Interviewer: What chemical problem does this site pose?

Designer: The target is a bacterial MarR-type helix-turn-helix protein. The site is helical and mixes small alanines and other nonpolar residues with polar and charged ones, so a nanobody must cover greasy surface without stranding polar groups. Every structure and effect discussed here is a model's prediction, untested by experiment.

Interviewer: The target sequence is: MPTQEPIGLLVAVVRRRIKQAVSTMVREHDLSPQQFWTLVAIAKHEGVSLRELAELQRMDQPTACRVVAALARRRLVHSGADPADRRRSRLVLTPSGRSLAERLAPIAAAVRSAVEAGLTPSERTAVVAGLRKVIANLENSQVGSAKGSPLPGIDNR

The starting nanobody is: QVQLVESGGGLVQAGGSLRLSCAASGFTLIILLEGWYRQAPGKEREFVAAIVVGDGSTYYADSVKGRFTISRDNAKNTVYLQMNSLKPEDTAVYYCAVHVYVPGGRGGSAIYWGQGTQVTVSS

The predicted pose of the binder on its target:
């Protein structure tokens, strides 16, 4: 009987391999992979709030705050007042942050291309749709399969 | 290690054109991204242009958009930079950089740099 790998294992391996590739590509810029993806996201969505950035990156607010603070300490990003609502802060790139983002955009594209290499259009569509369902299941039922108790006497190792 | 051979640099009058080439040789690797960078005396190395091998998308620094075109010959593993409407500010050593996939191990990728080719634009 062929062995079927769990989706969770495959996702973890894919995540680790992507992180490894990104680390090498951005090392000359003294960026962590998380800082890299966050800076690229801010460049694509300039004017986004911290909360909105956290949602885009699917990270918790404290983590988003720490990553943005690290980028700000390097003078790559800063908060500006929202012209439409001065109580809101908007994340913008500094001139040096914009220059760095120019260099990082092709790296982000290359990583995406490498991940998708060899996938047919239908395979790509199926993978994206499947992963979105998995994400929705975990976000909508955070106590679901991972935290649910099995029925007594049912153990499916 | 990938060997990168840049060519096509030289001296040109302002308004002129040059075409740079960067050929990868020595062994076969999966090339993910190829790019051109430049460094003028007393300045940091700056990004010029890049092409993603897998989908052909191109990226340019704002300072060269509309004047420079990056392209690639996949059969020859060679990337080109067509530089038109050259300005004295484009004077620099131009470096080819190649990101390759390194299967297994600790890396996942590696970056190789060429030796550089001088481009001088006289006013």
């Amino acid at each position: 009987m062929p062995t079927q790998e769990p989706i969770g294992l495959l996702v973890a391996v894919v995540r680790r391999r992507i992180k490894q590739a990104v680390s090498t590509m951005v090392r000359e810029h003294d960026l962590s992979p998380q800082q890299f993806w966050t800076l690229v996201a801010i460049a694509k969505h300039e004017g986004v709030s911290l909360r909105e950035l956290a949602e885009l990156q699917r990270m918790d607010q404290p983590t988003a705050c720490r990553v943005v603070a690290a980028l700000a300490r390097r003078r790559l990003v800063h908060s500006g007042a929202d012209p439409a609502d001065r109580r809101r802060s908007r994340l913008v790139l500094t001139p040096s942050g914009r220059s760095l983002a120019e260099r990082l955009a092709p790296i982000a594209a290359a990583v995406r291309s490498a991940v998708e290499a060899g996938l047919t259009p239908s395979e790509r569509t199926a993978v994206v749709a499947g992963l979105r369902k998995v994400i929705a299941n975990l976000e909508n039922s955070q106590v679901g399969s991972a935290k649910g108790s099995p029925l007594p006497g049912i153990d499916n190792r | 290690q990938v060997q990168l051979v840049e060519s096509g640099g030289g001296l040109v009058q302002a308004g002129g054109s040059l075409r740079l080439s960067c050929a990868a040789s020595g062994f076969t690797l999966i090339i993910l991204l190829e790019g051109w960078y430049r460094q003028a005396p007393g300045k940091e190395r700056e990004f010029v242009a890049a092409i993603v091998v897998g989908d052909g998308s191109t990226y340019y620094a704002d300072s060269v958009k509309g004047r420079f075109t990056i392209s690639r010959d996949n059969a020859k593993n060679t990337v080109y930079l067509q530089m038109n409407s050259l300005k004295p500010e484009d004077t620099a050593v131009y470096y080819c950089a190649v990101h390759v996939y390194v299967p297994g191990g600790r890396g996942g990728s590696a970056i190789y740099w060429g030796q550089g080719t001088q481009v001088t634009v006289s006013s």

Numbering is sequential along each chain, with no antibody scheme. How do they meet?

Designer: The nanobody's Leu33, Phe47, Ala50, Val52 and Tyr59 cover the target's helix from Glu102 to Ala110. Its CDR3 loop reaches Ala21 and Met25 on another helix. Each variant is compared with the baseline, the best design so far.

Interviewer: What about G107A, at a CDR3 glycine that grazes the target's Gln20?

Designer: Predicted affinity is essentially unchanged, so the baseline stays. The alanine only brushes the target's Thr24, apparently adding little.

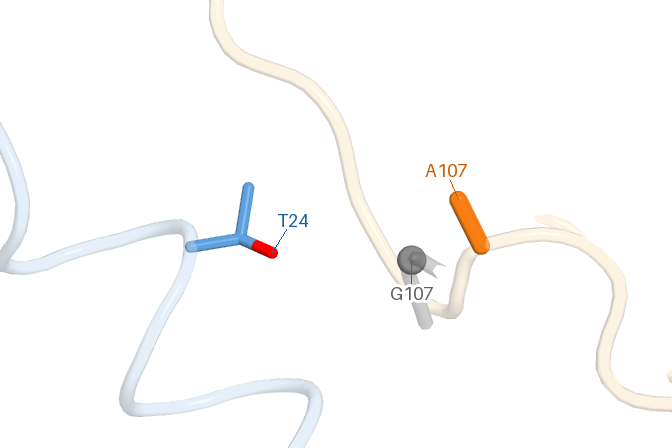
G107A near the target's Thr24, with the old side chain gray, the new one orange and target residues blue, as in all close-ups. Only one of the repeated predictions is pictured each time, with dashes for its possible hydrogen bonds; a bond that most other predictions lack is treated as absent in the text.

Interviewer: And G105A? That CDR3 glycine lightly touches the target's Arg17.

Designer: It is expected to enhance affinity and enters the baseline. The alanine's backbone hydrogen-bonds to the target's Gln20, and the binder's Ser109 backbone to Thr24. The binder's Tyr37 and His99 gain packing, while Tyr59 loses some. Alanine restricts backbone motion, which may settle the loop against the helix.

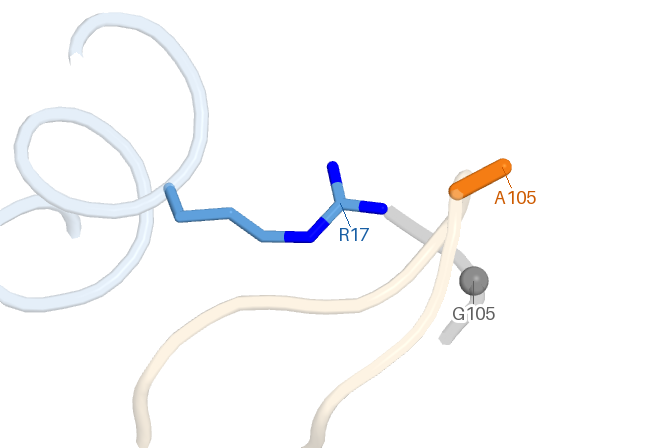
G105A and the target's Arg17, with the old binder laid onto the new pose.

Interviewer: In G108A+A110P, the binder's Gly108 skims the target's Gln20 and Ser23, and its Ala110 makes a backbone hydrogen bond to Thr24. What follows?

Designer: Predicted affinity holds level, and neither is kept. Both new residues merely graze Thr24, and the hydrogen bond disappears. Any benefit from stiffening may be offset by lost contacts.

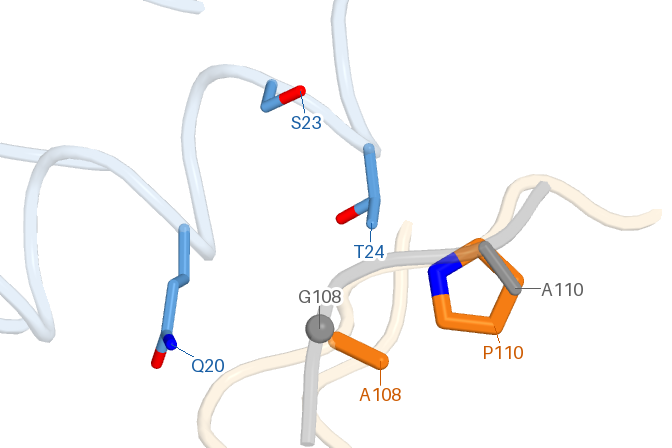
G108A+A110P beside the target's Gln20, Ser23 and Thr24.

Interviewer: What does G107R do at the glycine by the target's Gln20?

Designer: The variant is predicted to bind worse and is dropped. The arginine lies near the target's Arg27, so repulsion between positive charges may contribute in this pose.

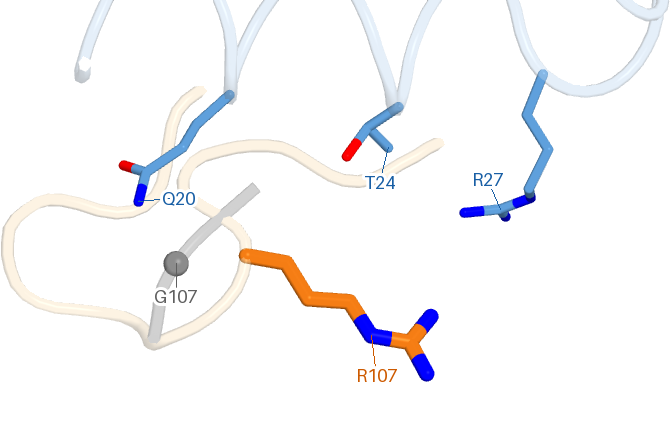
G107R with the target's Gln20, Thr24 and Arg27.

Interviewer: And L29S+G107R, adding a substitution at a CDR1 leucine with no steady target contact?

Designer: Predicted affinity increases, and both join the baseline. Neither new residue contacts the target steadily, and the approach to Arg27 is gone. Since G107R alone did worse, L29S seems to make the difference here, though the contacts don't reveal how.

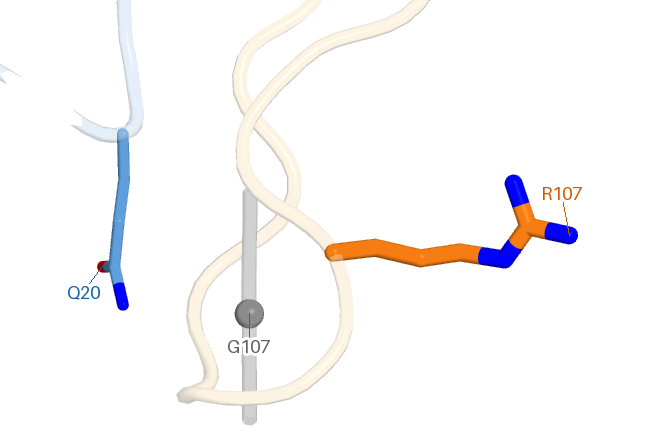
G107R, from L29S+G107R, with the target's Gln20.

Interviewer: How does D55W fare? This CDR2 aspartate just reaches the target's Ser113.

Designer: It is expected to reduce affinity sharply and is discarded. The nanobody adopts a different pose, with tryptophan against the target's Met25. The large ring may be hard to accommodate in the original arrangement.

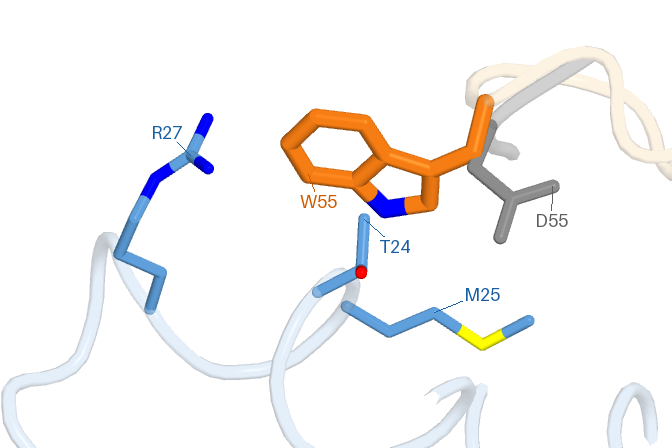
D55W with the target's Thr24, Met25 and Arg27, the old binder laid onto the new pose.

Interviewer: What about S109T? This CDR3 serine hydrogen-bonds to the target's backbone at Gln20, Ala21, Ser23 and Thr24, and to the last two side chains.

Designer: Predicted affinity decreases, so serine stays. Threonine bonds only to Thr24 and rests on Met25. It retains a hydroxyl, but its extra methyl probably prevents the close approach that the network needs.

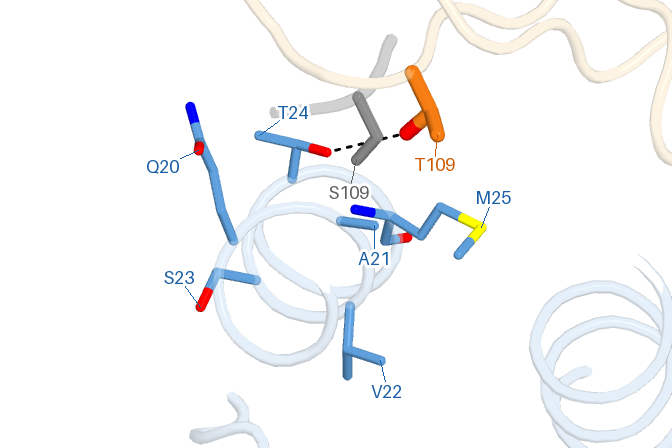
S109T along the target's Gln20 to Met25.

Interviewer: Y101D+I111T replaces CDR3's Tyr101, lying on the target's Arg17, Gln20 and Ala21, and Ile111, lying on Thr24. The result?

Designer: It is predicted to bind far worse and is set aside. The aspartate forms a salt bridge with Arg17, while the threonine has no steady contact. An exposed ion pair may not repay the lost packing, but the two substitutions' effects can't be separated.

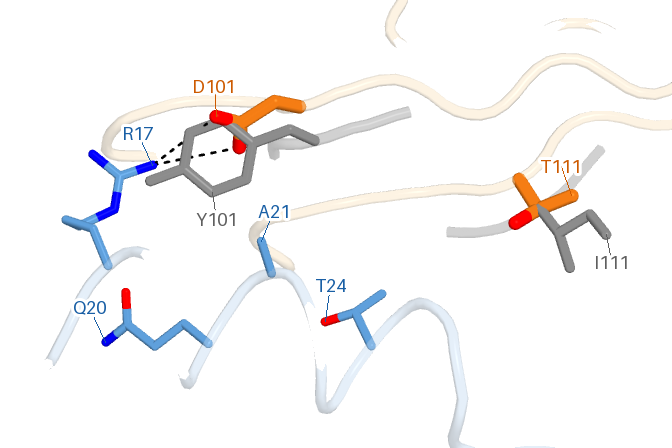
Y101D+I111T with the target's Arg17, Gln20, Ala21 and Thr24.

Interviewer: And G108S, where glycine skims the target's Gln20, Ala21 and Ser23?

Designer: That is expected to reduce affinity, so glycine remains. Serine packs on Ala21 and bonds to its backbone, but the binder's Ser109 loses a bond to Gln20, and its Leu32 and His99 leave the target's Ile107. The local gain seems to cost contacts elsewhere.

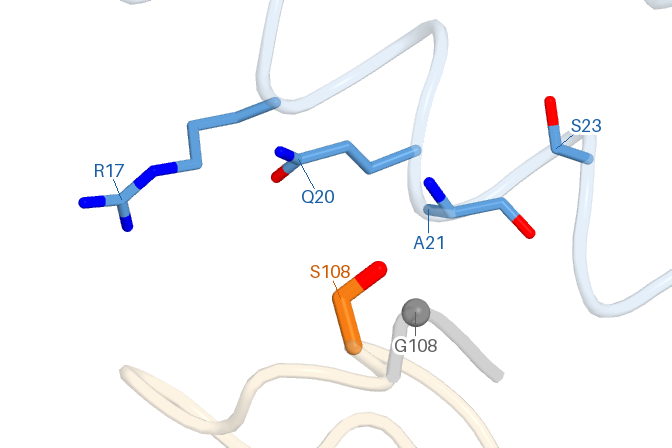
G108S with the target's Arg17, Gln20, Ala21 and Ser23.

Interviewer: In A110G+I111V, the binder's Ala110 brushes the target's Thr24 and Ile111 packs against it. What happens?

Designer: Predicted affinity barely moves, and the baseline stands. Glycine still brushes Thr24, and valine grazes Met25. The binder's Ser109 also loses two bonds to the target's backbone, so the contacts don't readily explain this tolerance.

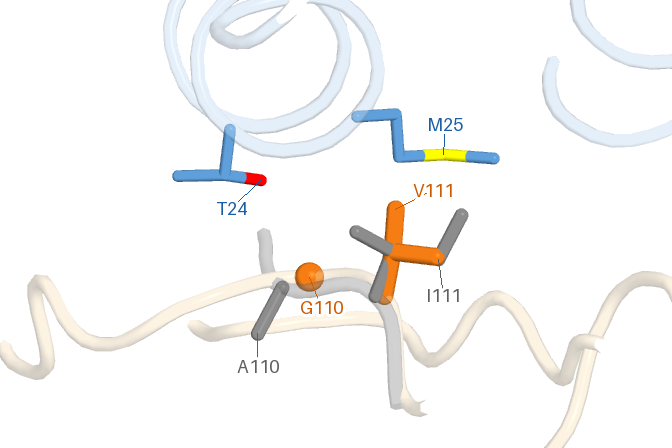
A110G+I111V near the target's Thr24 and Met25.

Interviewer: What about H99M, at the CDR3 histidine resting on the target's Ile107?

Designer: It is predicted to bind worse and isn't adopted. Methionine touches both Met25 and Ile107 of the target, but the binder's Ser109 loses contacts with Gln20 and Ala21. A flexible nonpolar chain may support the loop less well than a polar ring.

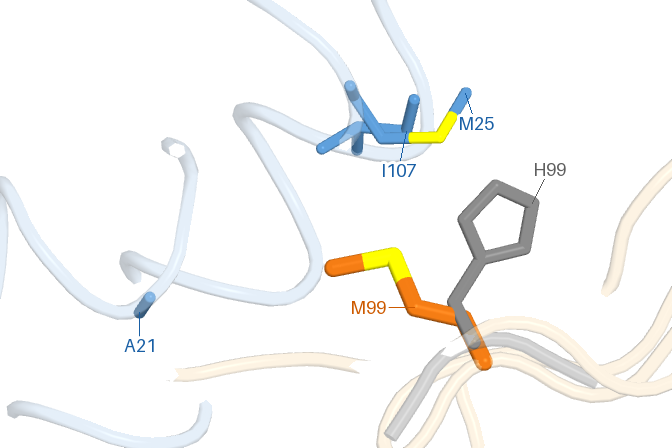
H99M with the target's Ala21, Met25 and Ile107.

Interviewer: And S109Y, at the serine bonded along the target's Gln20 to Thr24?

Designer: Predicted affinity decreases steeply, so it is dropped. Tyrosine lies on Met25 without those hydrogen bonds, and the pose shifts. The ring is probably too large for the serine's niche.

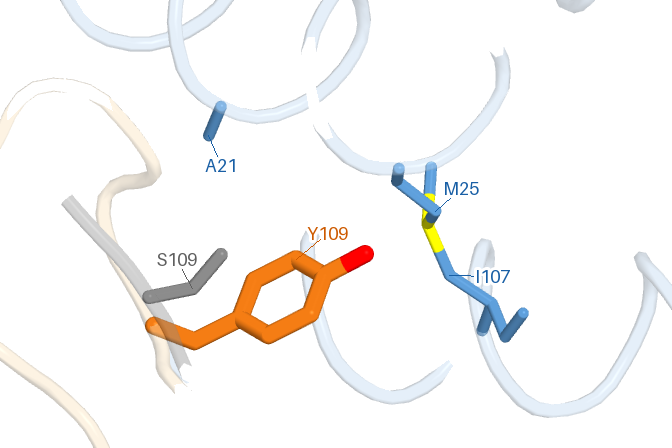
S109Y with the target's Ala21, Met25 and Ile107, the old binder laid onto the new pose.

Interviewer: V52Y changes the CDR2 valine that sits on the target's Ala109 and Ala110. How does it do?

Designer: It is expected to reduce affinity greatly, and valine stays. No reliable pose emerges, so the reason is tentative: valine sitting close against two alanines may leave no room for a ring.

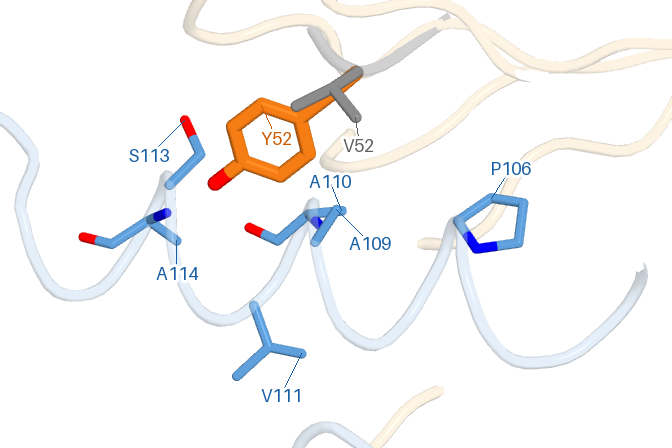
V52Y laid onto the earlier design's pose, with the target's Pro106, Ala109, Ala110, Val111, Ser113 and Ala114.

Interviewer: What about H99Y, again replacing the histidine on the target's Ile107?

Designer: This variant is predicted to bind better and becomes the baseline. Tyrosine packs on the target's Thr24, Met25 and Ile107 and hydrogen-bonds to the Ala21 backbone, although the binder's Leu32 leaves Ile107. A rigid ring with a polar tip seems to link the two helices in a way methionine cannot.

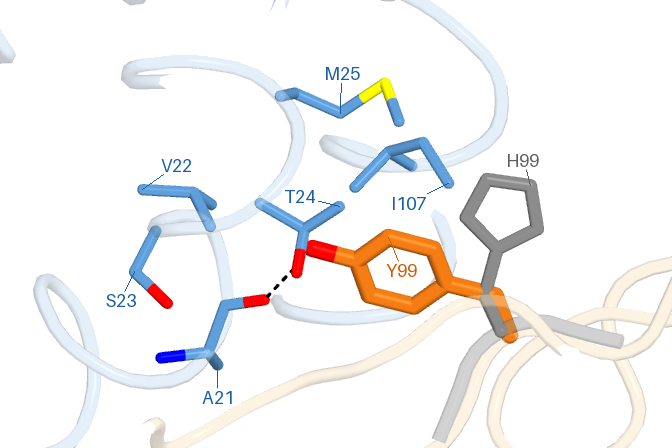
H99Y with the target's Ala21 to Met25 and Ile107.

Interviewer: In D55G+I111Y, the binder's Asp55 grazes the target's Ser113, and Ile111 packs on Thr24 and Met25. The outcome?

Designer: Predicted affinity falls substantially, and neither is retained. Glycine still grazes Ser113, the new tyrosine only skims the target's Met25, Glu28 and Ile107, and the binder's Tyr99 loses its Ala21 bond and Ile107 packing. Crowding by the ring is plausible, but D55G could also contribute.

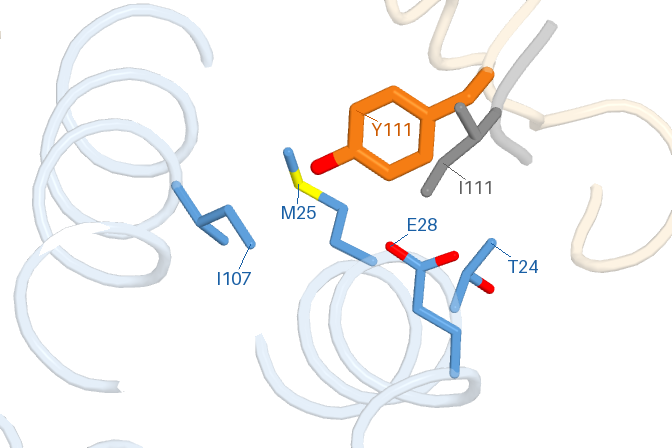
I111Y, from D55G+I111Y, with the target's Thr24, Met25, Glu28 and Ile107.

Interviewer: And L33I, at the CDR1 leucine covering the target's Pro106, Ile107 and Ala110?

Designer: It is predicted to bind much worse, so leucine stays. Isoleucine touches the same residues, but the binder's Phe47 leaves Pro106, and Tyr99 trades its Ala21 bond for one to the target's Glu28. Branching nearer the backbone may disturb the surrounding fit.

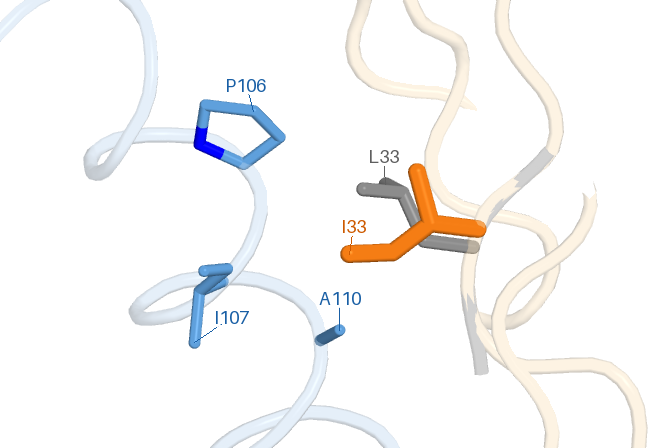
L33I against the target's Pro106, Ile107 and Ala110.

Interviewer: What does S109N do, at the serine bonded to the target's Gln20, Ala21, Ser23 and Thr24?

Designer: Predicted affinity decreases, and serine is kept. Asparagine makes no steady contact, and the binder's Tyr99 lets go of Ala21 and Thr24. Polarity alone seems insufficient without serine's small size.

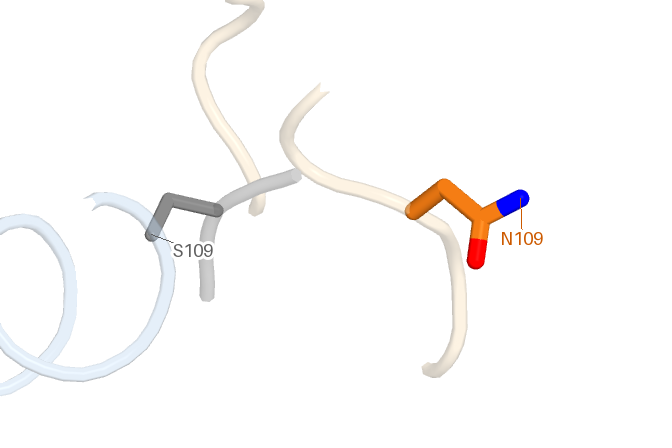
S109N with the old binder laid onto the new pose and no target residue close enough to draw.

Interviewer: Which design comes out best overall?

Designer: The one carrying L29S+H99Y+G105A+G107R. It is predicted to bind far better than the start, with moderate confidence in the interface. In it, the binder's Arg107 makes a backbone hydrogen bond to the target's Ser23.

Its sequence is: QVQLVESGGGLVQAGGSLRLSCAASGFTSIILLEGWYRQAPGKEREFVAAIVVGDGSTYYADSVKGRFTISRDNAKNTVYLQMNSLKPEDTAVYYCAVYVYVPGARRGSAIYWGQGTQVTVSS

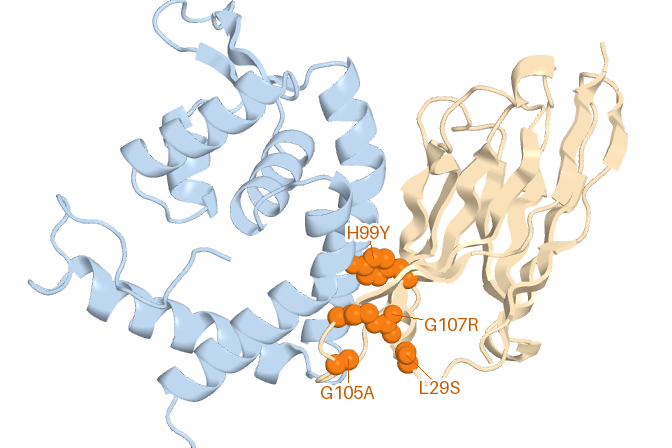
The final complex, with the target pale blue, the binder pale orange and side chains that differ from the start as orange spheres.

Interviewer: So what does this target want from a binder?

Designer: The predictions favor closely fitted nonpolar packing on the target's Pro106, Ile107, Ala109 and Ala110, supplied by leucine at binder position 33 and compact valine at 52, alongside Phe47, Ala50 and Tyr59. Along the target's Gln20 to Met25, they favor hydrogen bonds from a small serine at binder position 109, a bridging tyrosine at 99, and alanine over glycine at 105. The binder's Tyr101 and an aliphatic residue at 111 add packing, though that evidence comes from paired substitutions.

They disfavor large rings at binder positions 52, 55 and 109, isoleucine at 33, and arginine at 107 without L29S. Above all, they disfavor gaining one contact at the expense of the network around the binder's Tyr99 and Ser109.